The target is a type II toxin-antitoxin system HicB family antitoxin from Rubrobacter.

Target sequence: MEKRSETMRRFAVAIHPDPEDGGFVASIPSLPGVYGQGETEEEALEDVKAALEFTLESMAERGEELPAGDEIVRELAV

Starting nanobody, numbered sequentially rather than by an antibody scheme: QVQLVESGGGLVQVGGSLRLSCVVSGSDISEYNVGWYRQAPGKRREMVADIYINGDIRYAGSVKGRFTISRDNAKKTSYLQMNNVKPEDTGVYYCRLLGPDAYWGQGTQVTVSS

The two are predicted to dock like this:
């Protein structure tokens, strides 16, 4: 049997400094309530990825439609 | 000013039970994910349980089936019920509010004795 290839879903991640204790908070703007935290940006990214994976699994278990993922994100200088 | 105060830690025998509480002041907690984390000496702080804004609950594999997280938004309180505790559950337990910002409590020590 030919192995099936899955298309990866892509999500924009916002990462910003945690003003209280330092470190960083990560969020998924298109999925309110999905957050991560870490002492470094890399750790916050890993944490939000784990939260995202859990959230998608929970949605699938409830029979909810999974989001397709986010569009390309770009920065504007002002 | 947001403050989180954990309580209920202490000495517990292997196989025993303990209930931790986290009381929050200075904020409504209904718009935050609430979590319990723990740290043993020489190790990184690790997630134990998270309860999300939408009510979904995530547990670390090592505690699933033994620990139960809950929240009472009206009392601004989260609970961690620890059952059938093991030596590896020893550590400082912290509660955390996580939303656009993160807030941590000071921690409460749990020591599991054999």

All structures and binding effects here are model predictions, not experimental findings.

## Variant 1: positions 52 and 56

The binder takes Tyr52→Arg and Asp56→Lys, both in CDR2, and computed binding goes down sharply. Both original residues lie against Phe54 on a target helix, and Asp56 also forms a salt bridge with target Arg62. The model cannot place this variant reliably, so its contacts are unknown. Plausibly, it loses aromatic packing and brings positive charge toward an already positive arginine.

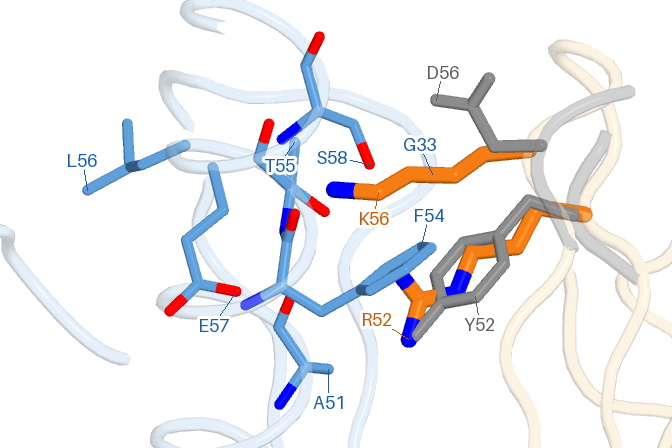
Tyr52→Arg and Asp56→Lys laid onto the starting pose near target Ala51, Phe54 and Ser58, with old side chains gray, new ones orange and target residues blue. In every panel, a dashed line is a polar contact in that particular model; the description keeps to bonds found in a majority of the models.

## Variant 2: positions 52 and 100

With Tyr52→Asp and, in CDR3, Pro100→Val, computed binding goes far down. Pro100 rests on target strand residue Tyr35, and its backbone hydrogen-bonds to target His16. No dependable pose emerges. Aspartate is costly to strip of water and seems a poor partner for target Phe54, though the valine may contribute too.

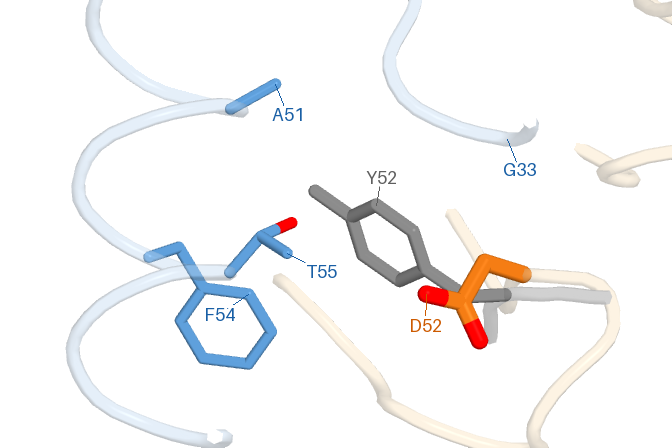
Tyr52→Asp beside target Gly33, Ala51, Phe54 and Thr55.

## Variant 3: positions 56 and 101

Asp56→Val and Asp101→Trp send computed binding down. Valine cannot keep the salt bridge to target Arg62, and tryptophan adds bulk at a CDR3 position that only grazes target Val25. With the new arrangement uncertain, either could be responsible.

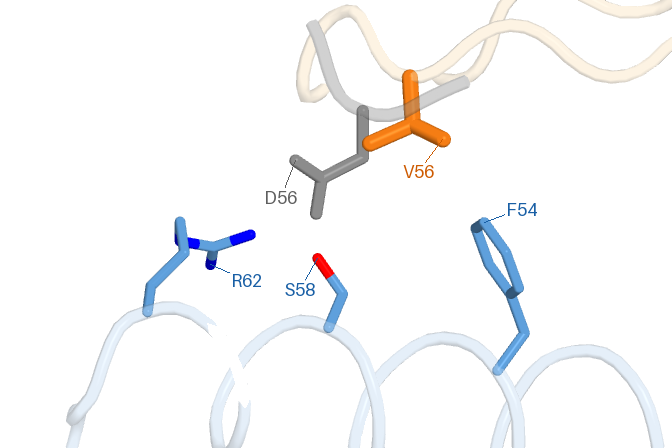
Asp56→Val with target Phe54, Ser58 and Arg62.

## Variant 4: positions 56 and 58

Pairing Asp56→Glu with Arg58→Ile in CDR2 lowers computed binding. Both original side chains touch target Phe54; arginine, though charged, has a long carbon stem and a flat tip that can lie against a ring. Glutamate keeps the negative charge, so its extra length or the loss of arginine may be the problem, but there is no trustworthy pose to check.

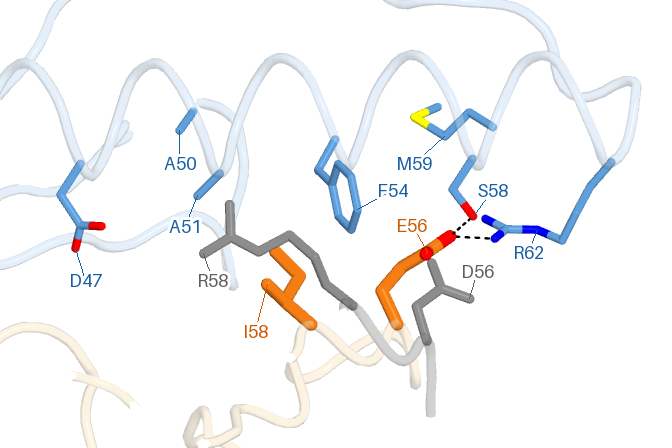
Asp56→Glu and Arg58→Ile near target Ala50, Phe54 and Arg62.

## Variant 5: positions 52 and 102

When Tyr52→Gly joins Ala102→Val, computed binding goes down. In the incumbent, still the starting design, Ala102 of CDR3 sits against target Gln37. The variant's placement is unresolved, but glycine leaves no side chain to meet target Phe54 and makes the loop more flexible, both likely costs.

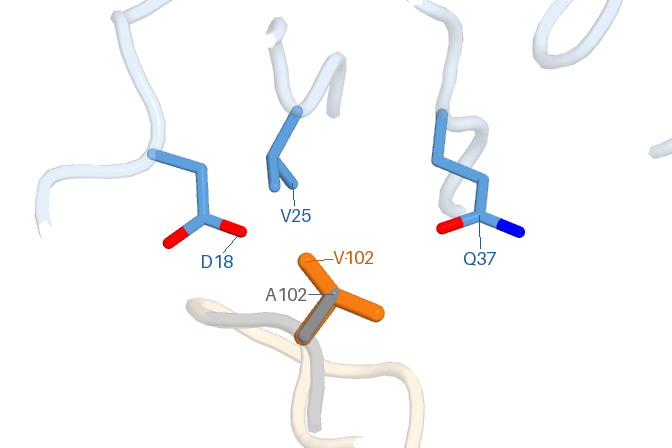
Ala102→Val among target Asp18, Val25 and Gln37.

## Variant 6: positions 53 and 100

The mutations are Ile53→Phe and Pro100→Leu, and computed binding goes up. In CDR2, Ile53 only brushes target Gly33, whereas phenylalanine lies against both Pro32 and Gly33 of that target loop. Leu100 keeps the contact with target Tyr35 and the hydrogen bond to target His16, which uses the binder's backbone and so can survive a change of side chain. Added nonpolar contact may explain the gain, though neither mutation is tested alone. Both carry forward in the new incumbent.

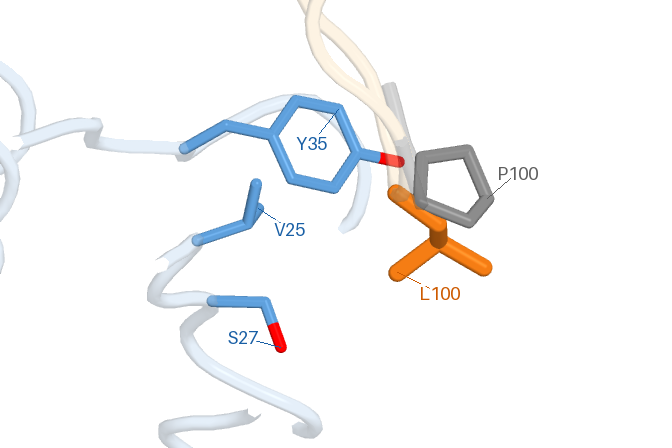
Pro100→Leu beside target Val25, Ser27 and Tyr35.

## Variant 7: positions 56 and 100

Asp56→Tyr with Leu100→Ser brings computed binding down from the incumbent's level. Tyrosine removes the charge that pairs with target Arg62, and small, polar serine offers target Tyr35 less surface than leucine does. Both explanations are inferences, since the model settles on no clear pose.

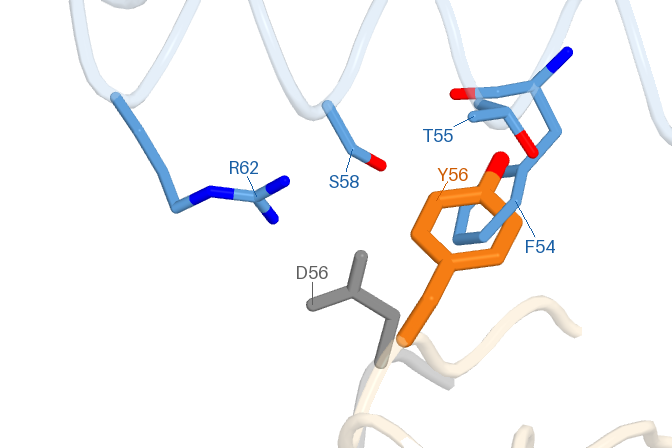
Asp56→Tyr laid onto the incumbent's pose, with target Phe54, Thr55, Ser58 and Arg62.

## Variant 8: positions 99 and 100

Two CDR3 neighbors change, Gly99→Leu and Leu100→Phe, and computed binding drops steeply. Gly99 makes only glancing contact with target Val25 and Tyr35, but glycine can matter by fitting tight spaces or permitting unusual backbone angles. Two larger residues might disturb the loop that meets target Tyr35 and His16, although their new positions cannot be established.

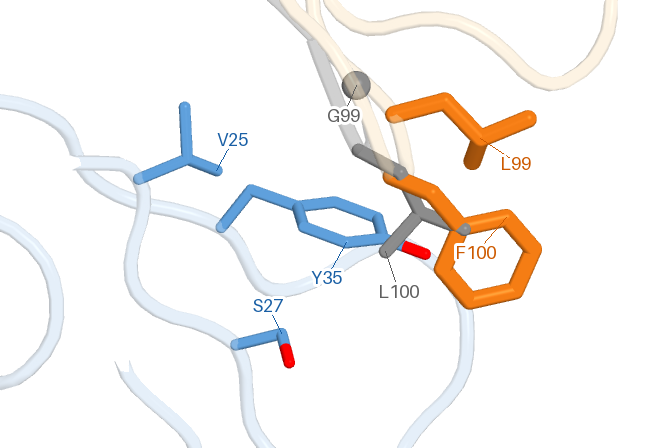
Gly99→Leu and Leu100→Phe near target Val25, Ser27 and Tyr35.

## Variant 9: positions 96 and 102

With Arg96→Gln and Ala102→Val, both in CDR3, computed binding goes up. Arg96 forms a salt bridge with target Asp47, which glutamine gives up for a faint touch on target Gln37. Position 102 shifts its contact from target Gln37 to target Asp18 and Val25, the latter a natural nonpolar partner for valine. Elsewhere, binder Trp104 stops packing against target Gln37, and binder Asp101 no longer sits close to the like charge of target Asp18.

The new packing and reduced repulsion may outweigh the lost contacts. Ala102→Val also appears in variant 5, which suggests, without proving it, that Tyr52→Gly drives that decline. This variant becomes the incumbent.

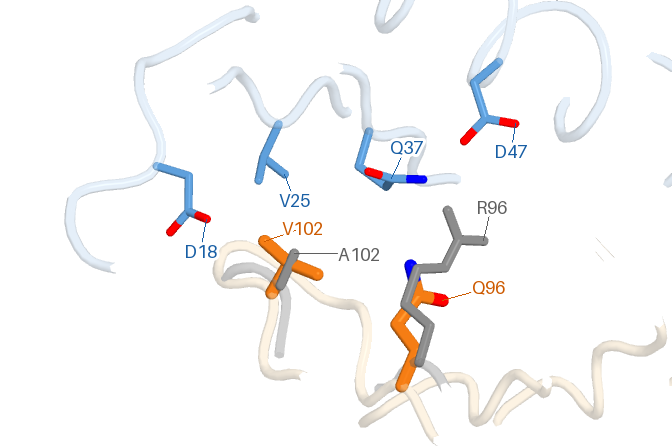
Arg96→Gln and Ala102→Val with target Asp18, Val25, Gln37 and Asp47.

## Variant 10: positions 53 and 98

Phe53→Glu and Leu98→Phe take computed binding far down. Leu98 in CDR3 lies across target strand residues Tyr35, Gly36 and Gln37, where a rigid ring may not fit as leucine does. Glutamate meanwhile puts a charge where Phe53 meets target Pro32 and Gly33. The modelled complex is too uncertain to separate these possibilities.

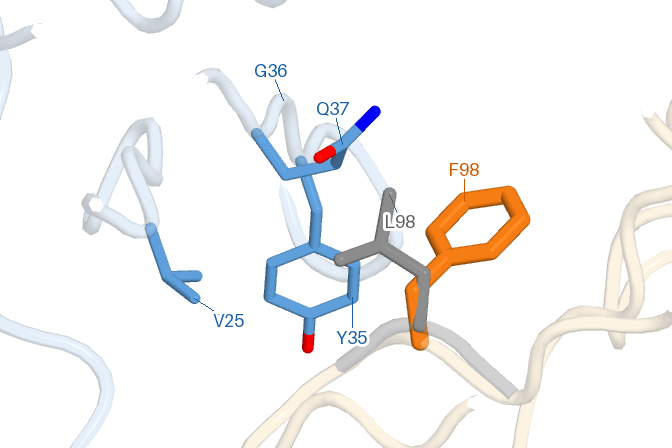
Leu98→Phe laid onto the incumbent's pose, with target Val25, Tyr35, Gly36 and Gln37.

## Variant 11: positions 98 and 99

After Leu98→Ala and Gly99→Leu, computed binding goes down heavily. Alanine is probably too short to cover target Tyr35 through Gln37, and leucine again fills the glycine position. No reliable pose results, but moving a leucine one step along the loop apparently does not replace its original contacts.

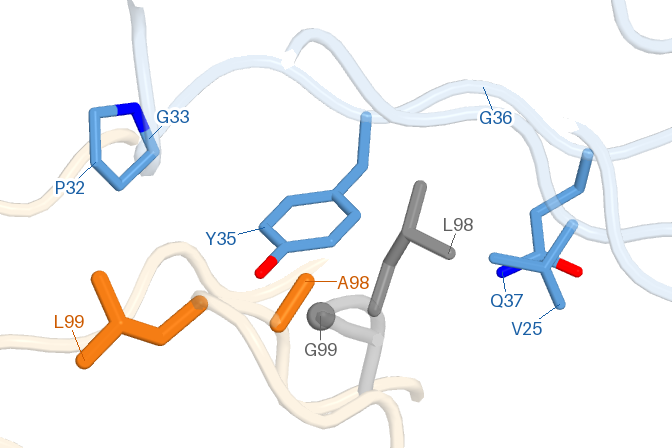
Leu98→Ala and Gly99→Leu near target Val25, Tyr35, Gly36 and Gln37.

## Variant 12: positions 99 and 103

Combining Gly99→Val with Tyr103→Arg produces a large fall in computed binding. Tyr103 in CDR3 has no consistent contact with the target, Gly99 has very little, and the variant cannot be placed with confidence. Direct contacts therefore do not explain the result; a change in loop shape is one possibility.

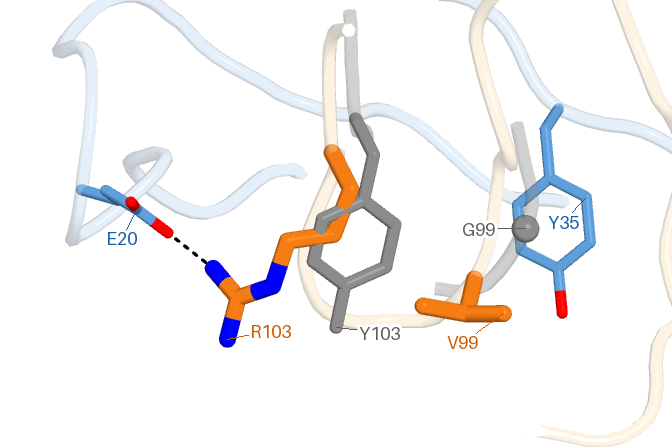
Gly99→Val and Tyr103→Arg with target Glu20 and Tyr35.

## Variant 13: positions 52 and 53

Two CDR2 neighbors change, Tyr52→Phe and Phe53→Thr, and computed binding goes up. Phe52 keeps a ring against target Phe54 and now also meets target Ala51, so dropping the hydroxyl may suit this nonpolar face of the helix. Thr53 gives up the packing against target Pro32 and only skims Gly33. A large ring at position 53 thus seems dispensable, a reason not to credit it alone for variant 6. Both mutations enter the incumbent.

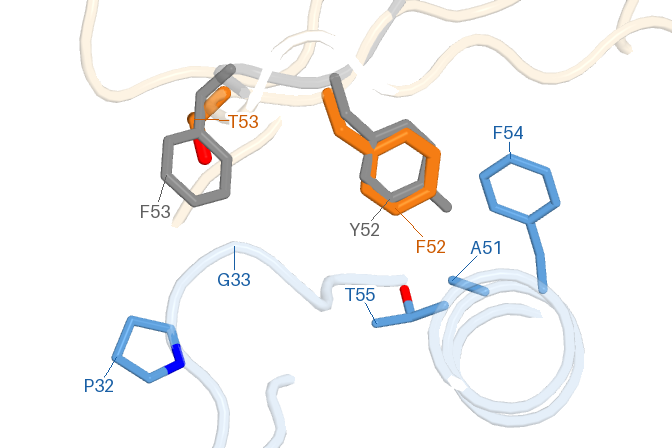
Tyr52→Phe and Phe53→Thr beside target Pro32, Gly33, Ala51 and Phe54.

## Variant 14: positions 52 and 56

The binder takes Phe52→Thr and Asp56→Tyr, and computed binding goes far down. Tyr56 spreads over target Phe54, Thr55, Ser58, Met59 and Arg62 and hydrogen-bonds to target Glu64, while binder Asn54 gains a backbone hydrogen bond to target Arg62. However, Thr52 loses hold of target Ala51 and Phe54, and two salt bridges disappear: binder Asp56 to target Arg62, and binder framework Arg44 to target Glu43. The added contacts apparently cannot repay the loss of the ring and the charge pairs.

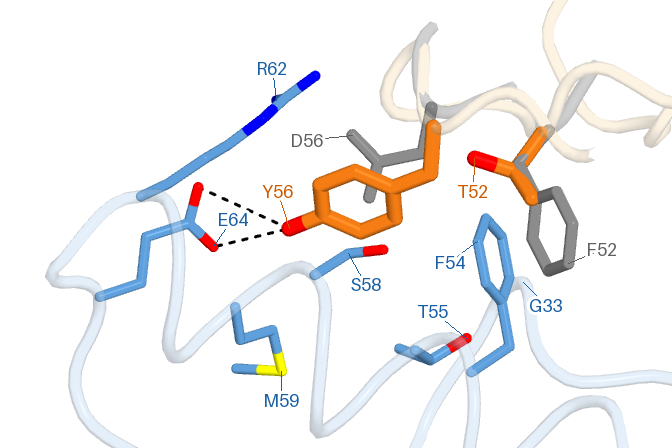
Phe52→Thr and Asp56→Tyr with target Phe54, Ser58, Met59, Arg62 and Glu64.

## Variant 15: positions 53 and 98

With Thr53→Tyr and Leu98→Phe, computed binding falls sharply. Thr53 has little contact to lose at target Gly33, whereas Leu98 covers target Tyr35 through Gln37. The new geometry is undetermined. Still, an earlier incumbent accommodates a ring at 53, and both variants carrying Phe98 fare badly, so suspicion falls mainly on position 98.

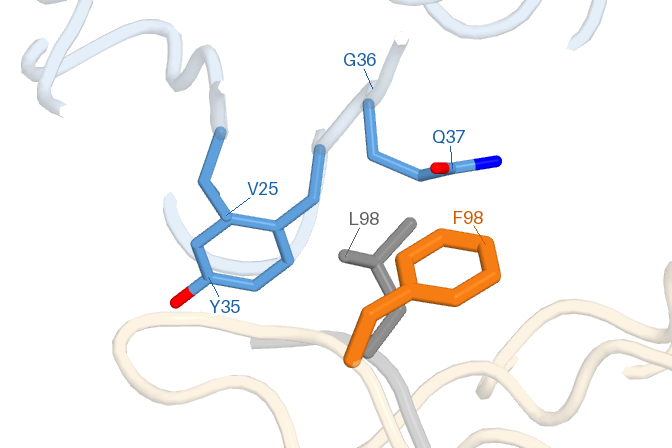
Leu98→Phe beside target Val25, Tyr35, Gly36 and Gln37.

## Variant 16: positions 58 and 99

Arg58→Asn together with Gly99→Asp drives computed binding down a long way. Asparagine may be too short to reproduce arginine's contact with target Phe54, and aspartate introduces both a side chain and a charge near target Val25 and Tyr35. The model offers no firm placement to confirm either idea.

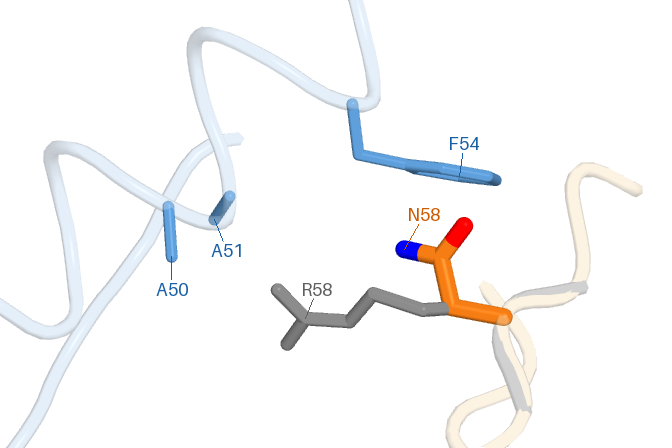
Arg58→Asn laid onto the incumbent's pose, with target Ala50, Ala51 and Phe54.

## Variant 17: positions 57 and 99

The mutations are Ile57→Asn and Gly99→Gln, and computed binding goes down. Position 57 in CDR2 only grazes target Phe54 before and after, while Gln99 makes fuller contact with target Tyr35 than glycine does. The contacts do not account for the decline. Every replacement of Gly99 so far accompanies a loss, consistent with a role in loop shape, though each comes with a second mutation.

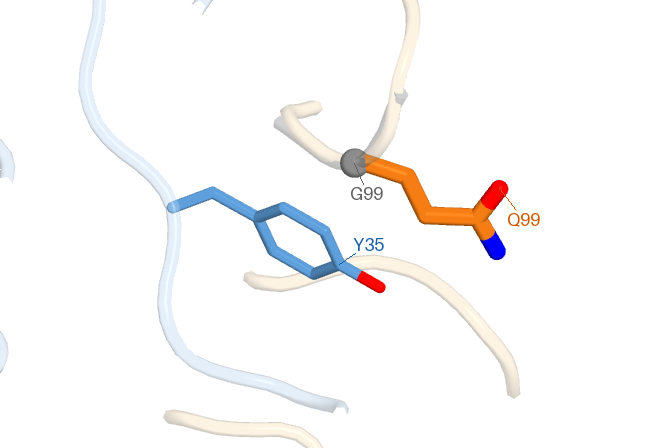
Gly99→Gln next to target Tyr35.

## Variant 18: positions 56 and 58

When Asp56→Trp joins Arg58→Met, computed binding goes down steeply. Trp56 covers target Phe54, Thr55, Ser58, Met59 and Arg62, and Met58 stays against target Phe54. Yet the salt bridge to target Arg62 is gone, and binder Phe52 loses its contact with target Ala51. As in variant 14, a broad aromatic surface seems a poor exchange for the small, charged aspartate.

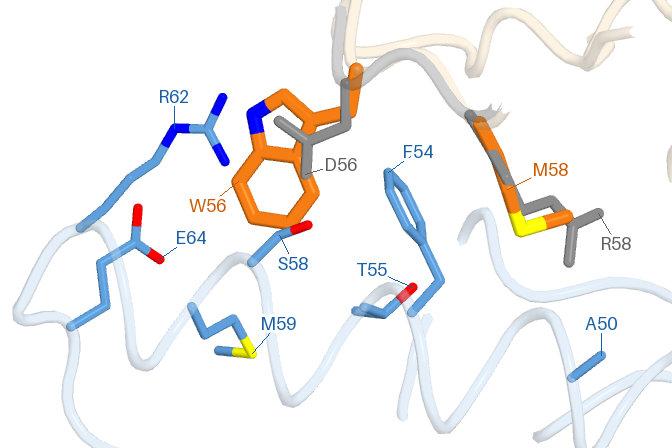
Asp56→Trp and Arg58→Met near target Phe54, Thr55, Ser58, Met59 and Arg62.

## Variant 19: positions 100 and 101

Leu100→Phe and Asp101→Ser leave computed binding essentially unchanged. Phe100 keeps the backbone hydrogen bond to target His16 and leans on that histidine instead of target Tyr35, perhaps an even trade. Ser101 remains peripheral, lightly touching target Asp18 and Glu20 as well as Val25. Since phenylalanine is tolerated here, Gly99→Leu is the likelier cause of the drop in variant 8. The incumbent stays.

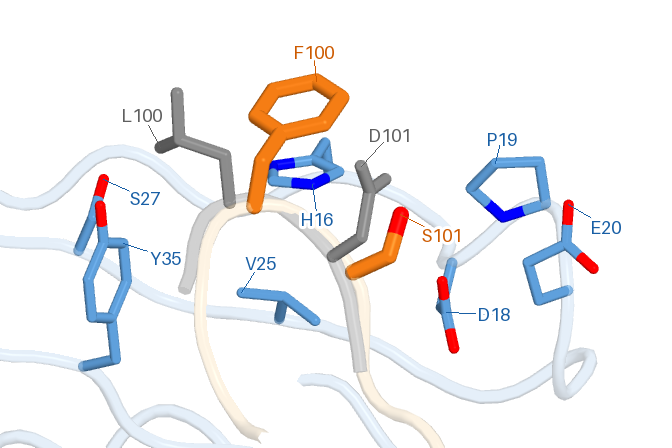
Leu100→Phe and Asp101→Ser with target His16, Asp18, Glu20, Val25 and Tyr35.

## What the target wants

The best design overall is variant 13: QVQLVESGGGLVQVGGSLRLSCVVSGSDISEYNVGWYRQAPGKRREMVADIFTNGDIRYAGSVKGRFTISRDNAKKTSYLQMNNVKPEDTGVYYCQLLGLDVYWGQGTQVTVSS

It differs from the start by Tyr52→Phe, Ile53→Thr, Arg96→Gln, Pro100→Leu and Ala102→Val. Its computed binding is far above the starting design's, and its interface is predicted with confidence.

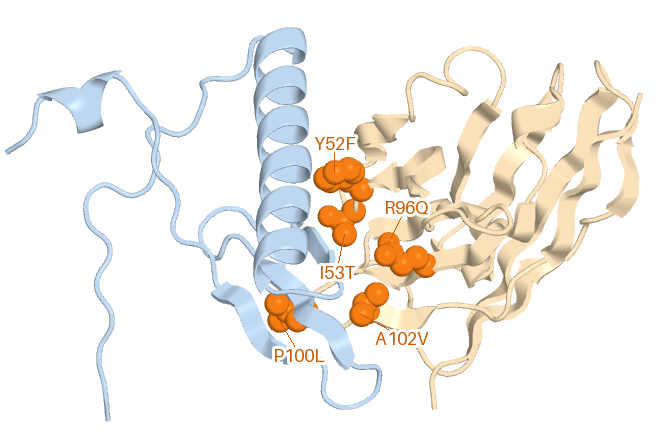
The whole final complex, with the target pale blue, the binder pale orange and side chains that differ from the start as orange spheres.

Against the target helix, the predictions favor an aromatic ring at binder position 52, with phenylalanine meeting target Ala51 and Phe54. Beside it they favor Asp56, paired with target Arg62, and Arg58, lying against target Phe54.

Against the target strands, they favor moderately sized nonpolar side chains in CDR3: Leu98 over target Tyr35 through Gln37, Leu100 on target Tyr35 with its backbone bonded to target His16, and Val102 on target Val25. Position 100 also accepts phenylalanine, position 53 can be small, and the salt bridge from position 96 is dispensable. The final design also has a hydrogen bond from binder Asn33 to the backbone of target Gly33 and a salt bridge from binder Arg44 to target Glu43, though neither binder residue is varied.

Because mutations come in pairs, these individual preferences remain inferences. The predictions argue against a small or charged residue at binder position 52, against replacing Asp56 or Arg58, against shrinking or enlarging Leu98, and against adding a side chain at Gly99, even when the replacement touches more of the target.